The target was an FeS cluster biogenesis domain-containing protein from Amylolactobacillus: MYLQLDQKTEDRIVEHFQKGDRLILTFEDGVGPYSQHAMIHMMVQFTVGIISADMPLDLYDKQMDSPLGPIYYKSESEDYLEEKMSLKFKEATSSYVLSSDSGMIDESVNFINFKDKK

The starting binder was a nanobody, numbered sequentially along its chain: QVQLVESGGGLVQAGGSLRLSCAASGFTKRIKFMGWYRQAPGKEREFVAAIAKGGGRTYYADSVKGRFTISRDNAKNTVYLQMNSLKPEDTAVYYCAVNTVLRRVDQDNFDYWGQGTQVTVSS

A model of the two together, with the target as the first chain:
Amino acid sequence: MYLQLDQKTEDRIVEHFQKGDRLILTFEDGVGPYSQHAMIHMMVQFTVGIISADMPLDLYDKQMDSPLGPIYYKSESEDYLEEKMSLKFKEATSSYVLSSDSGMIDESVNFINFKDKK
Amino acid sequence: QVQLVESGGGLVQAGGSLRLSCAASGFTKRIKFMGWYRQAPGKEREFVAAIAKGGGRTYYADSVKGRFTISRDNAKNTVYLQMNSLKPEDTAVYYCAVNTVLRRVDQDNFDYWGQGTQVTVSS
Repeated sequence: MYLQLDQKTEDRIVEHFQKGDRLILTFEDGVGPYSQHAMIHMMVQFTVGIISADMPLDLYDKQMDSPLGPIYYKSESEDYLEEKMSLKFKEATSSYVLSSDSGMIDESVNFINFKDKK
Repeated sequence: QVQLVESGGGLVQAGGSLRLSCAASGFTKRIKFMGWYRQAPGKEREFVAAIAKGGGRTYYADSVKGRFTISRDNAKNTVYLQMNSLKPEDTAVYYCAVNTVLRRVDQDNFDYWGQGTQVTVSS
């Protein structure tokens, strides 16, 4: 499983990413420390996030490859995902679109630096 | 071809119960979430309930919370709406809706719609 990143997305991640940090792609299902945004905003969407090396990752039991290294995700969210995907920043809406060869998966992915929420 | 087939509508007395079903077939893309909307005569279509694939997270309009329960059978691509403690205000055509793209659930932006099933609650 592979997630391609456009330059705008890579730049934003690199701006906040420090040695030892981890990347996650988390479905907002209300389960675990990085999926609680759904409880507030009636979200049914993904969040791409940055966590530090000491933040819990035990629920994020699967990984995909990316130009910036591994991205961890929960195996239960795999039903939404495909083998080859891209994440692109959409200037018009200031949001991220998750897509594959078969079409759009998520029209508005959030970006959260969870290190600021420690 | 893509089909959404609703069933379980009908006439019921106030305080009664009905269970709606919606079976989805012919989809070549993965279904991401399924839901129910309703439209009473002379009113705009309104959100009732939705359920996401994976994790089983459910969403309800305030007007139906505690009375209606949405559930799904993933093996059959079928969604159910258990409607308890029905009121005359619940009288409407109920529509099944499906998305193959993740979007905000409280908006009228579903890709696929069923034909609707009539629910009539008499006093």

Every structure and outcome here was computed, with nothing measured in a lab.

The first variant was Gly54Trp/Val101Met, and the verdict was greatly reduced predicted binding. In the binder, Gly54 of CDR2 had grazed the target's Glu76 and Tyr80, while Val101 of CDR3 had rested against the target's Met104 and Asp106. The variant could not be placed reliably on the target. Either larger side chain may have crowded the interface, but their effects could not be separated.

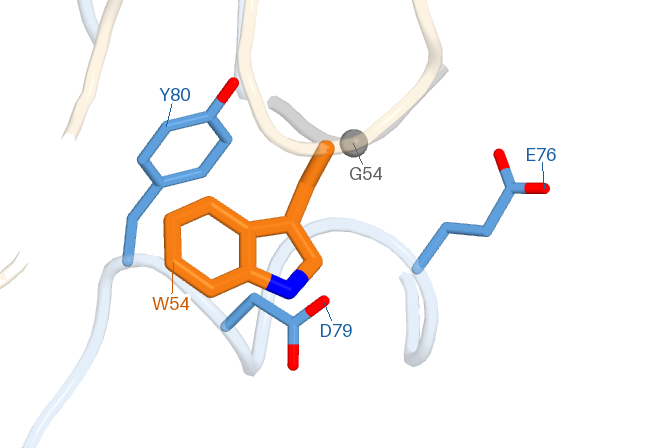
Gly54Trp laid onto the earlier pose near target Glu76, Asp79 and Tyr80, with the old side chain gray, the new one orange and target residues blue. Each close-up shows one of several predicted models, with close polar atoms joined by dashes; the description keeps to bonds found in a majority of the models.

The Arg30Val/Arg104Ser variant was predicted to engage the target less strongly than the parent sequence, still the starting design. Arg30 in CDR1 had hydrogen-bonded to the backbone of target Asp79, and Arg104 in CDR3 had brushed target His41, Met42 and Gln45. Valine cannot make that side-chain bond, and two positive charges were gone, but without a dependable model of the complex the cause stayed open.

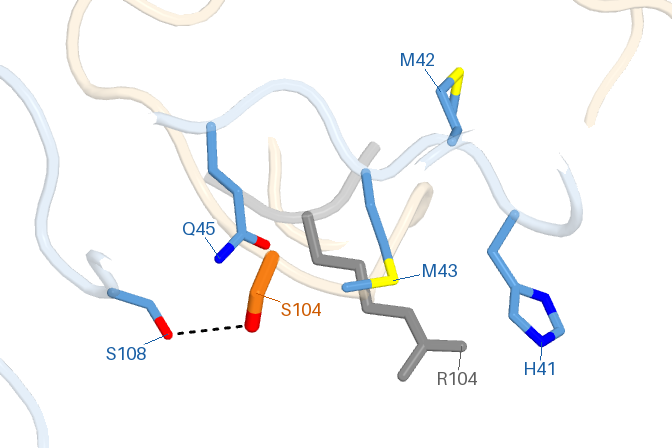
Arg104Ser beside target His41, Met42, Met43 and Gln45.

Thr100Ser/Val105Tyr, within the binder's CDR3, strongly disfavored predicted binding. Thr100 had made only glancing contact with target Met104, whereas Val105 had nestled against target Met42 and Val44. No clear binding arrangement emerged. Tyrosine may have been too bulky for that hydrophobic spot, though it was never tried alone.

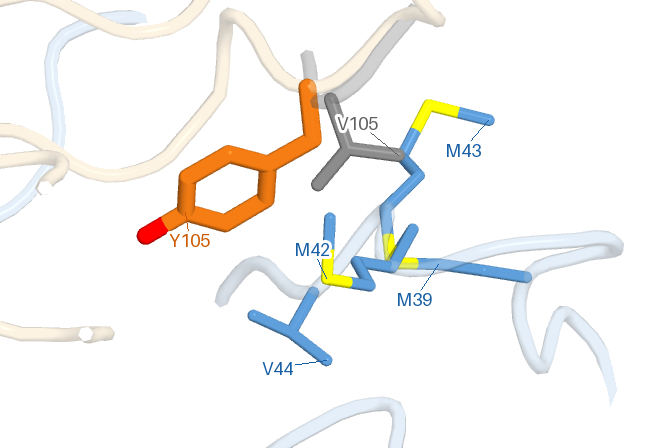
Val105Tyr with target Met39, Met42, Met43 and Val44.

For Lys29Tyr/Arg57Ile, the computed verdict was reduced binding. Lys29 in CDR1 had just reached target Ser102, and Arg57 in CDR2 had lain against target Asp29 and Met39. A long, positive side chain plausibly suited that mix of acid and hydrocarbon better than isoleucine, but the variant's placement was too uncertain to tell.

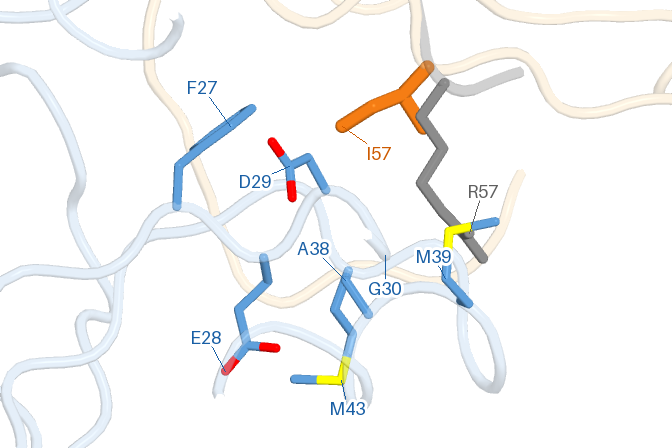
Arg57Ile among target residues including Asp29, Ala38 and Met39.

The Lys53Arg variant engaged the target less strongly in the prediction than the parent sequence did. This CDR2 position kept its backbone hydrogen bond to target Tyr80, and the arginine added packing against that residue. Elsewhere, however, the binder's Leu102 and Val105 both came away from target Val44, which may have outweighed the local gain.

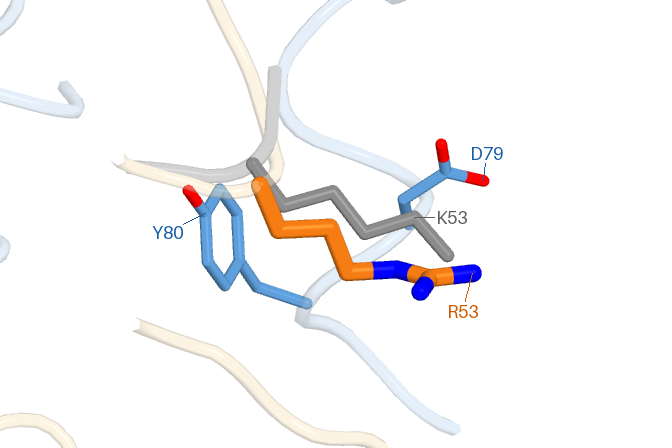
Lys53Arg next to target Asp79 and Tyr80.

Gly54Leu, within CDR2, favored predicted binding and was carried into the parent sequence. Where glycine had scarcely met the target, leucine settled against its Phe27, Ser77 and Tyr80 and made a backbone hydrogen bond to Tyr80. The binder also gained a backbone hydrogen bond from Lys32 to target Tyr80, a salt bridge from Lys53 to target Asp79, and a main-chain bond from Arg103 to target Val44. It gave up packing from Lys32 to target Ile105 and from Val105 to target Val44. Leucine probably filled unused space beside two aromatic rings.

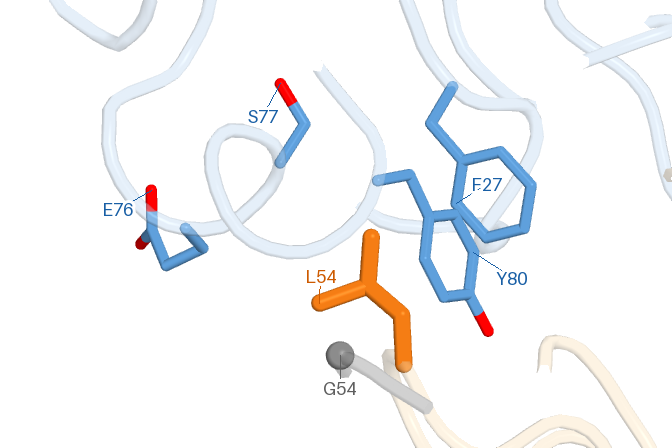
Gly54Leu with target Phe27, Glu76, Ser77 and Tyr80.

The verdict on Ile31Leu/Phe33Leu, both in CDR1, was sharply reduced predicted binding. Binder position 31 still skimmed target Tyr80, and position 33 still leaned on target Val44. The losses appeared in CDR3, where Arg103 and Val105 gave up main-chain hydrogen bonds to target Val44 and Met42, and Arg104 left target Met43. One or both original residues may have braced the neighboring loop.

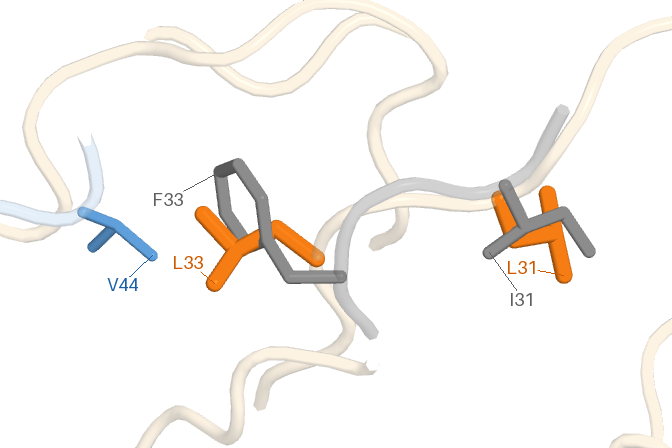
Ile31Leu and Phe33Leu with target Val44.

The Asn109Gly variant was predicted to engage the target far less strongly than the parent sequence. Asn109 in CDR3 had only a marginal contact with target Glu107, yet without it no convincing complex formed. So small a contact did not explain the result, and glycine may instead have made the loop too flexible.

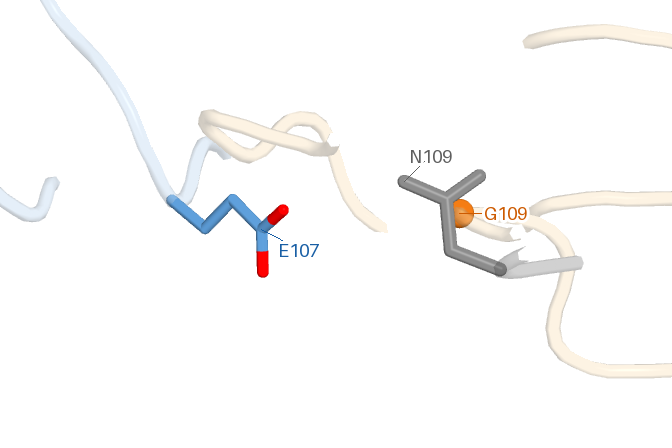
Asn109Gly laid onto the earlier pose, near target Glu107.

Asn109Thr, at the same CDR3 position, heavily disfavored modelled binding. Threonine made no lasting contact, and the binder shifted. Its Phe33 reached target Met42 and its Arg103 gained hydrogen bonds to target Gln45 and Glu107, but its Tyr59 lost hold of target Met43 and Val44. Since a flexible and a branched replacement both fared badly, asparagine probably helped to shape the loop.

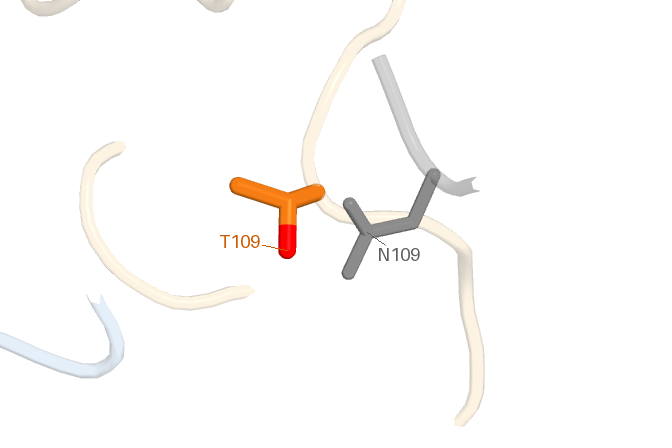
Asn109Thr with the old binder laid onto the new pose and no target residue close enough to draw.

For Asn99Ser/Gln107Gly, the verdict was improved predicted binding, and both changes joined Leu54 in the parent sequence. Neither CDR3 position touched the target consistently before or after, so the contacts offered no explanation. Smaller residues may have eased the loop into its bound shape, but neither change could be credited alone.

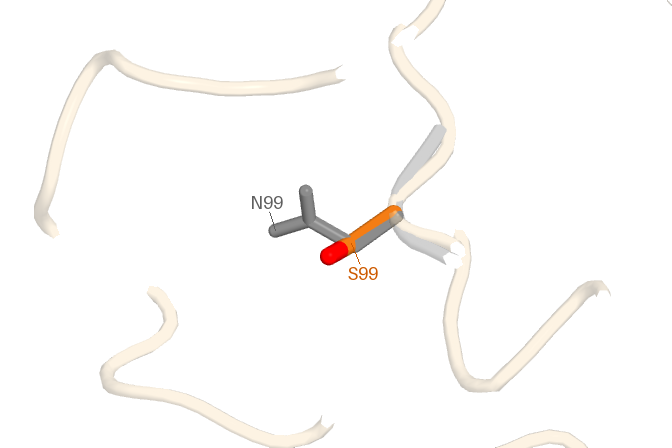
Asn99Ser, with no target residue near enough to show.

The Val101Leu variant was computed to engage the target much less strongly than the parent sequence. This CDR3 residue stayed on target Met104 but traded target Asp106 for Ile105. Meanwhile, binder Arg103 lost its salt bridge to target Glu107, and binder Lys53 its packing against target Tyr80. One extra carbon and a different branch point apparently disturbed the fit along this target strand.

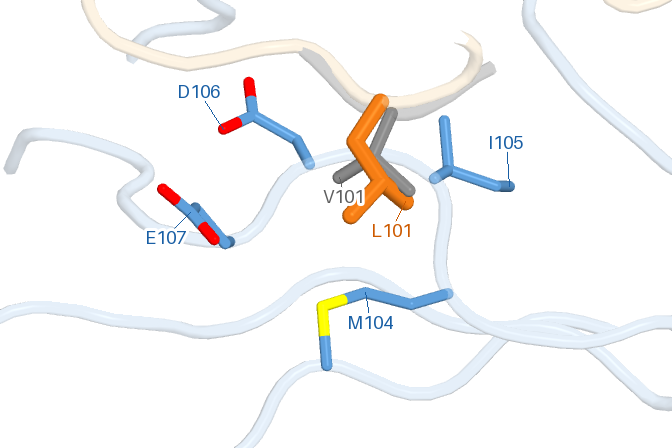
Val101Leu alongside target Met104, Ile105, Asp106 and Glu107.

Leu102Tyr, within CDR3, strongly disfavored predicted binding. Leucine had sat among the target's Phe27, Val44, Phe46, Tyr80 and Asp106, with its backbone hydrogen-bonded to those of target Ile105 and Glu107. With tyrosine, the binder found no trustworthy position. A larger, rigid ring with a polar tip probably suited this mostly hydrophobic pocket poorly.

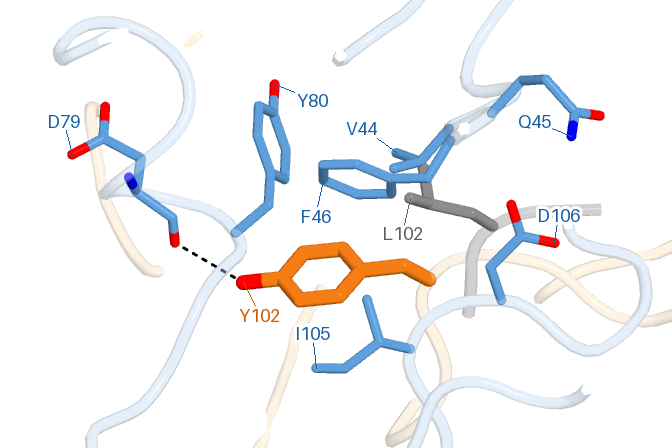
Leu102Tyr among target residues including Val44, Phe46, Tyr80 and Ile105.

The computed verdict on Arg57Ile/Asp106Tyr was greatly reduced binding. In CDR2, Arg57 had packed against target Met39 and hydrogen-bonded to its backbone, whereas isoleucine met only target Asp29. In CDR3, binder position 106 stayed against target Met42. Despite new contacts from its Arg30 and Lys53, the binder lost links from Phe47, Tyr59 and Arg103 to target Met42, Met43 and Val44, respectively. Both variants containing Arg57Ile had now fallen behind, suggesting a role for arginine, although each carried a second change.

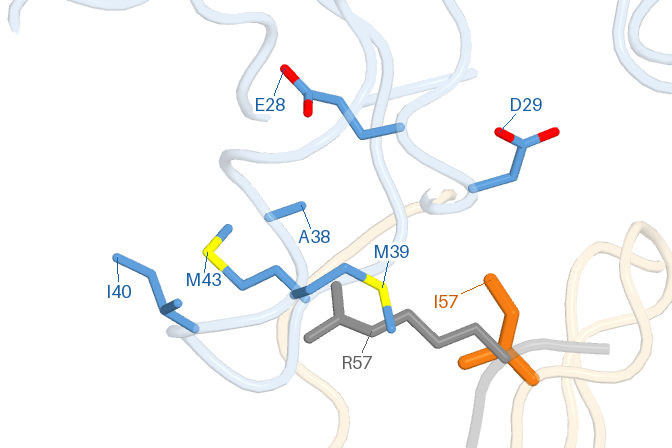
Arg57Ile near target Asp29, Ala38, Met39 and Met43.

The Ala52Val/Phe110Tyr variant was predicted to engage the target more strongly than the parent sequence, and replaced it. Ala52 in CDR2 had hardly reached target Val44 and Tyr80, while valine pressed against target Phe27 and Val44, although binder Tyr59 stopped packing against target Met43. Position 110 in CDR3 had no persistent target contact with either ring. Fuller hydrophobic packing by valine was a plausible cause, but an indirect contribution from tyrosine could not be excluded.

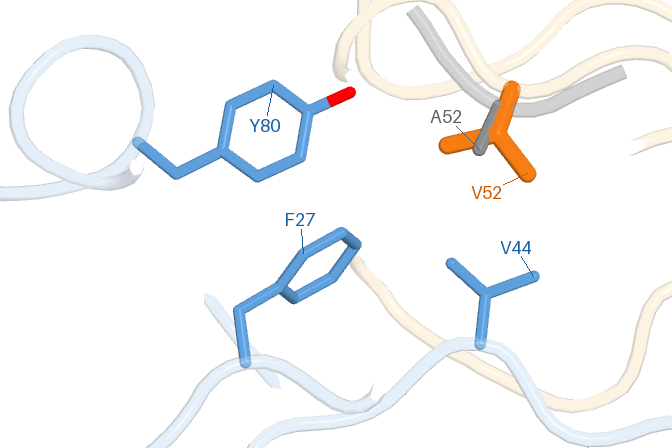
Ala52Val with target Phe27, Val44 and Tyr80.

Phe33Gly, within CDR1, severely disfavored modelled binding. The ring had lain on target Val44, and glycine merely brushed target Met43. The binder shifted, bringing its Val52 onto target Met43 and its Leu54 onto target Val44, while its Lys32 lost the hydrogen bond to target Tyr80 and its framework Phe47 left target Met42. The ring seemed to have helped seat the surrounding loops.

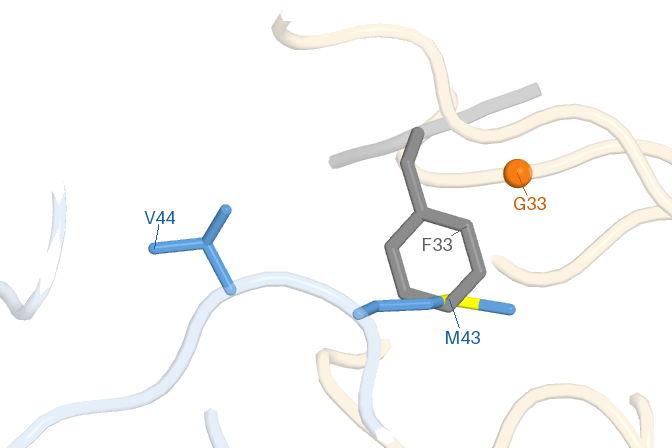
Phe33Gly beside target Met43 and Val44.

For Lys32Leu/Leu102Tyr, the verdict was reduced predicted binding. In CDR1, Leu32 still rested on target Tyr80, but both it and binder Leu54 lacked the earlier backbone hydrogen bonds to that residue. In CDR3, Tyr102 occupied the pocket and kept the main-chain bonds, exchanging packing with target Tyr80 for Ile105. Binder Arg30 moved from target Ser102 to Asp79 and Tyr80, apparently without making up the loss. The setback was milder than for Leu102Tyr alone, but the parent sequence had changed too, so this did not establish a rescue by Leu32.

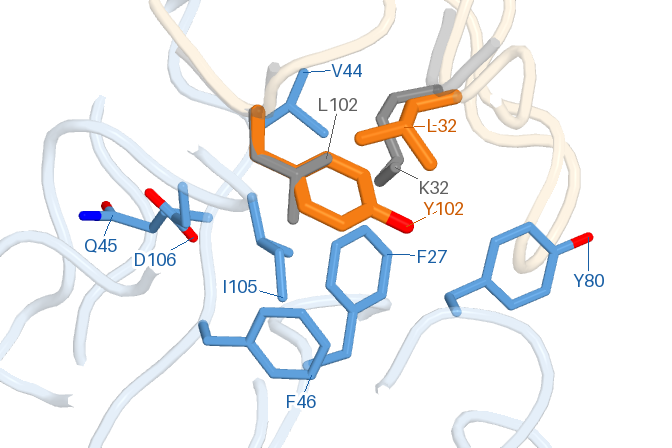
Lys32Leu and Leu102Tyr with target residues including Phe27, Val44, Phe46 and Tyr80.

The Tyr59His variant was predicted to engage the target about as strongly as the parent sequence, which was retained. In CDR2, histidine kept tyrosine's contact with target Met42 but lost the packing against target Val44 and the hydrogen bond to the backbone of target Met43. Binder Arg57 also lost its bond to target Met39. A smaller ring against the target's Met42 may have been sufficient here.

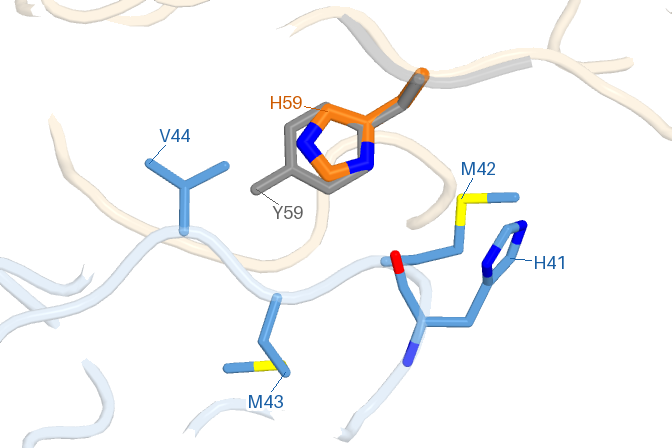
Tyr59His with target His41, Met42, Met43 and Val44.

The best design overall carried Ala52Val/Gly54Leu/Asn99Ser/Gln107Gly/Phe110Tyr, with a confidently modelled interface and far better predicted binding than the start: QVQLVESGGGLVQAGGSLRLSCAASGFTKRIKFMGWYRQAPGKEREFVAAIVKLGGRTYYADSVKGRFTISRDNAKNTVYLQMNSLKPEDTAVYYCAVSTVLRRVDGDNYDYWGQGTQVTVSS

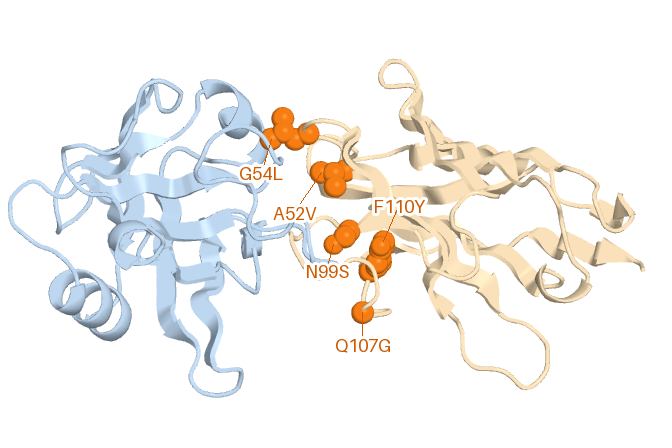
The whole final complex, with the target pale blue, the binder pale orange and the side chains that differ from the start as orange spheres.

What the predictions favored was closely fitted hydrophobic packing on the target's Phe27, Val44, Phe46 and Tyr80. The binder's Leu102 filled that pocket while pairing its backbone with target Ile105 and Glu107. Around it, they favored leucine at binder position 54, the only gain traced to a single change, an aromatic ring at 33, and compact valine at 101. Valine at 52 extended the packing, though its benefit was seen only together with Tyr110.

A second grip lay along the target loop from Ala38 to Val44. There the binder's Phe47, Tyr59, Val105 and Asp106 gathered around target Met42, with histidine tolerated at 59, while the binder's Arg57 side chain and the main chain of its Arg103 and Val105 supplied hydrogen bonds. Elsewhere, binder Lys32 held target Tyr80, and binder Arg30 and Arg103 formed salt bridges with target Glu82 and Glu107. Away from the main contacts, the predictions favored keeping the binder's Asn109 and pairing Ser99 with Gly107.

They argued against tyrosine at binder position 102, larger side chains at 101, arginine at 53, removing the ring at 33 and, less certainly, giving up the interface arginines or enlarging Val105. Added bulk was best received where a very small residue sat beside the hydrophobic patch and a moderate aliphatic side chain took its place.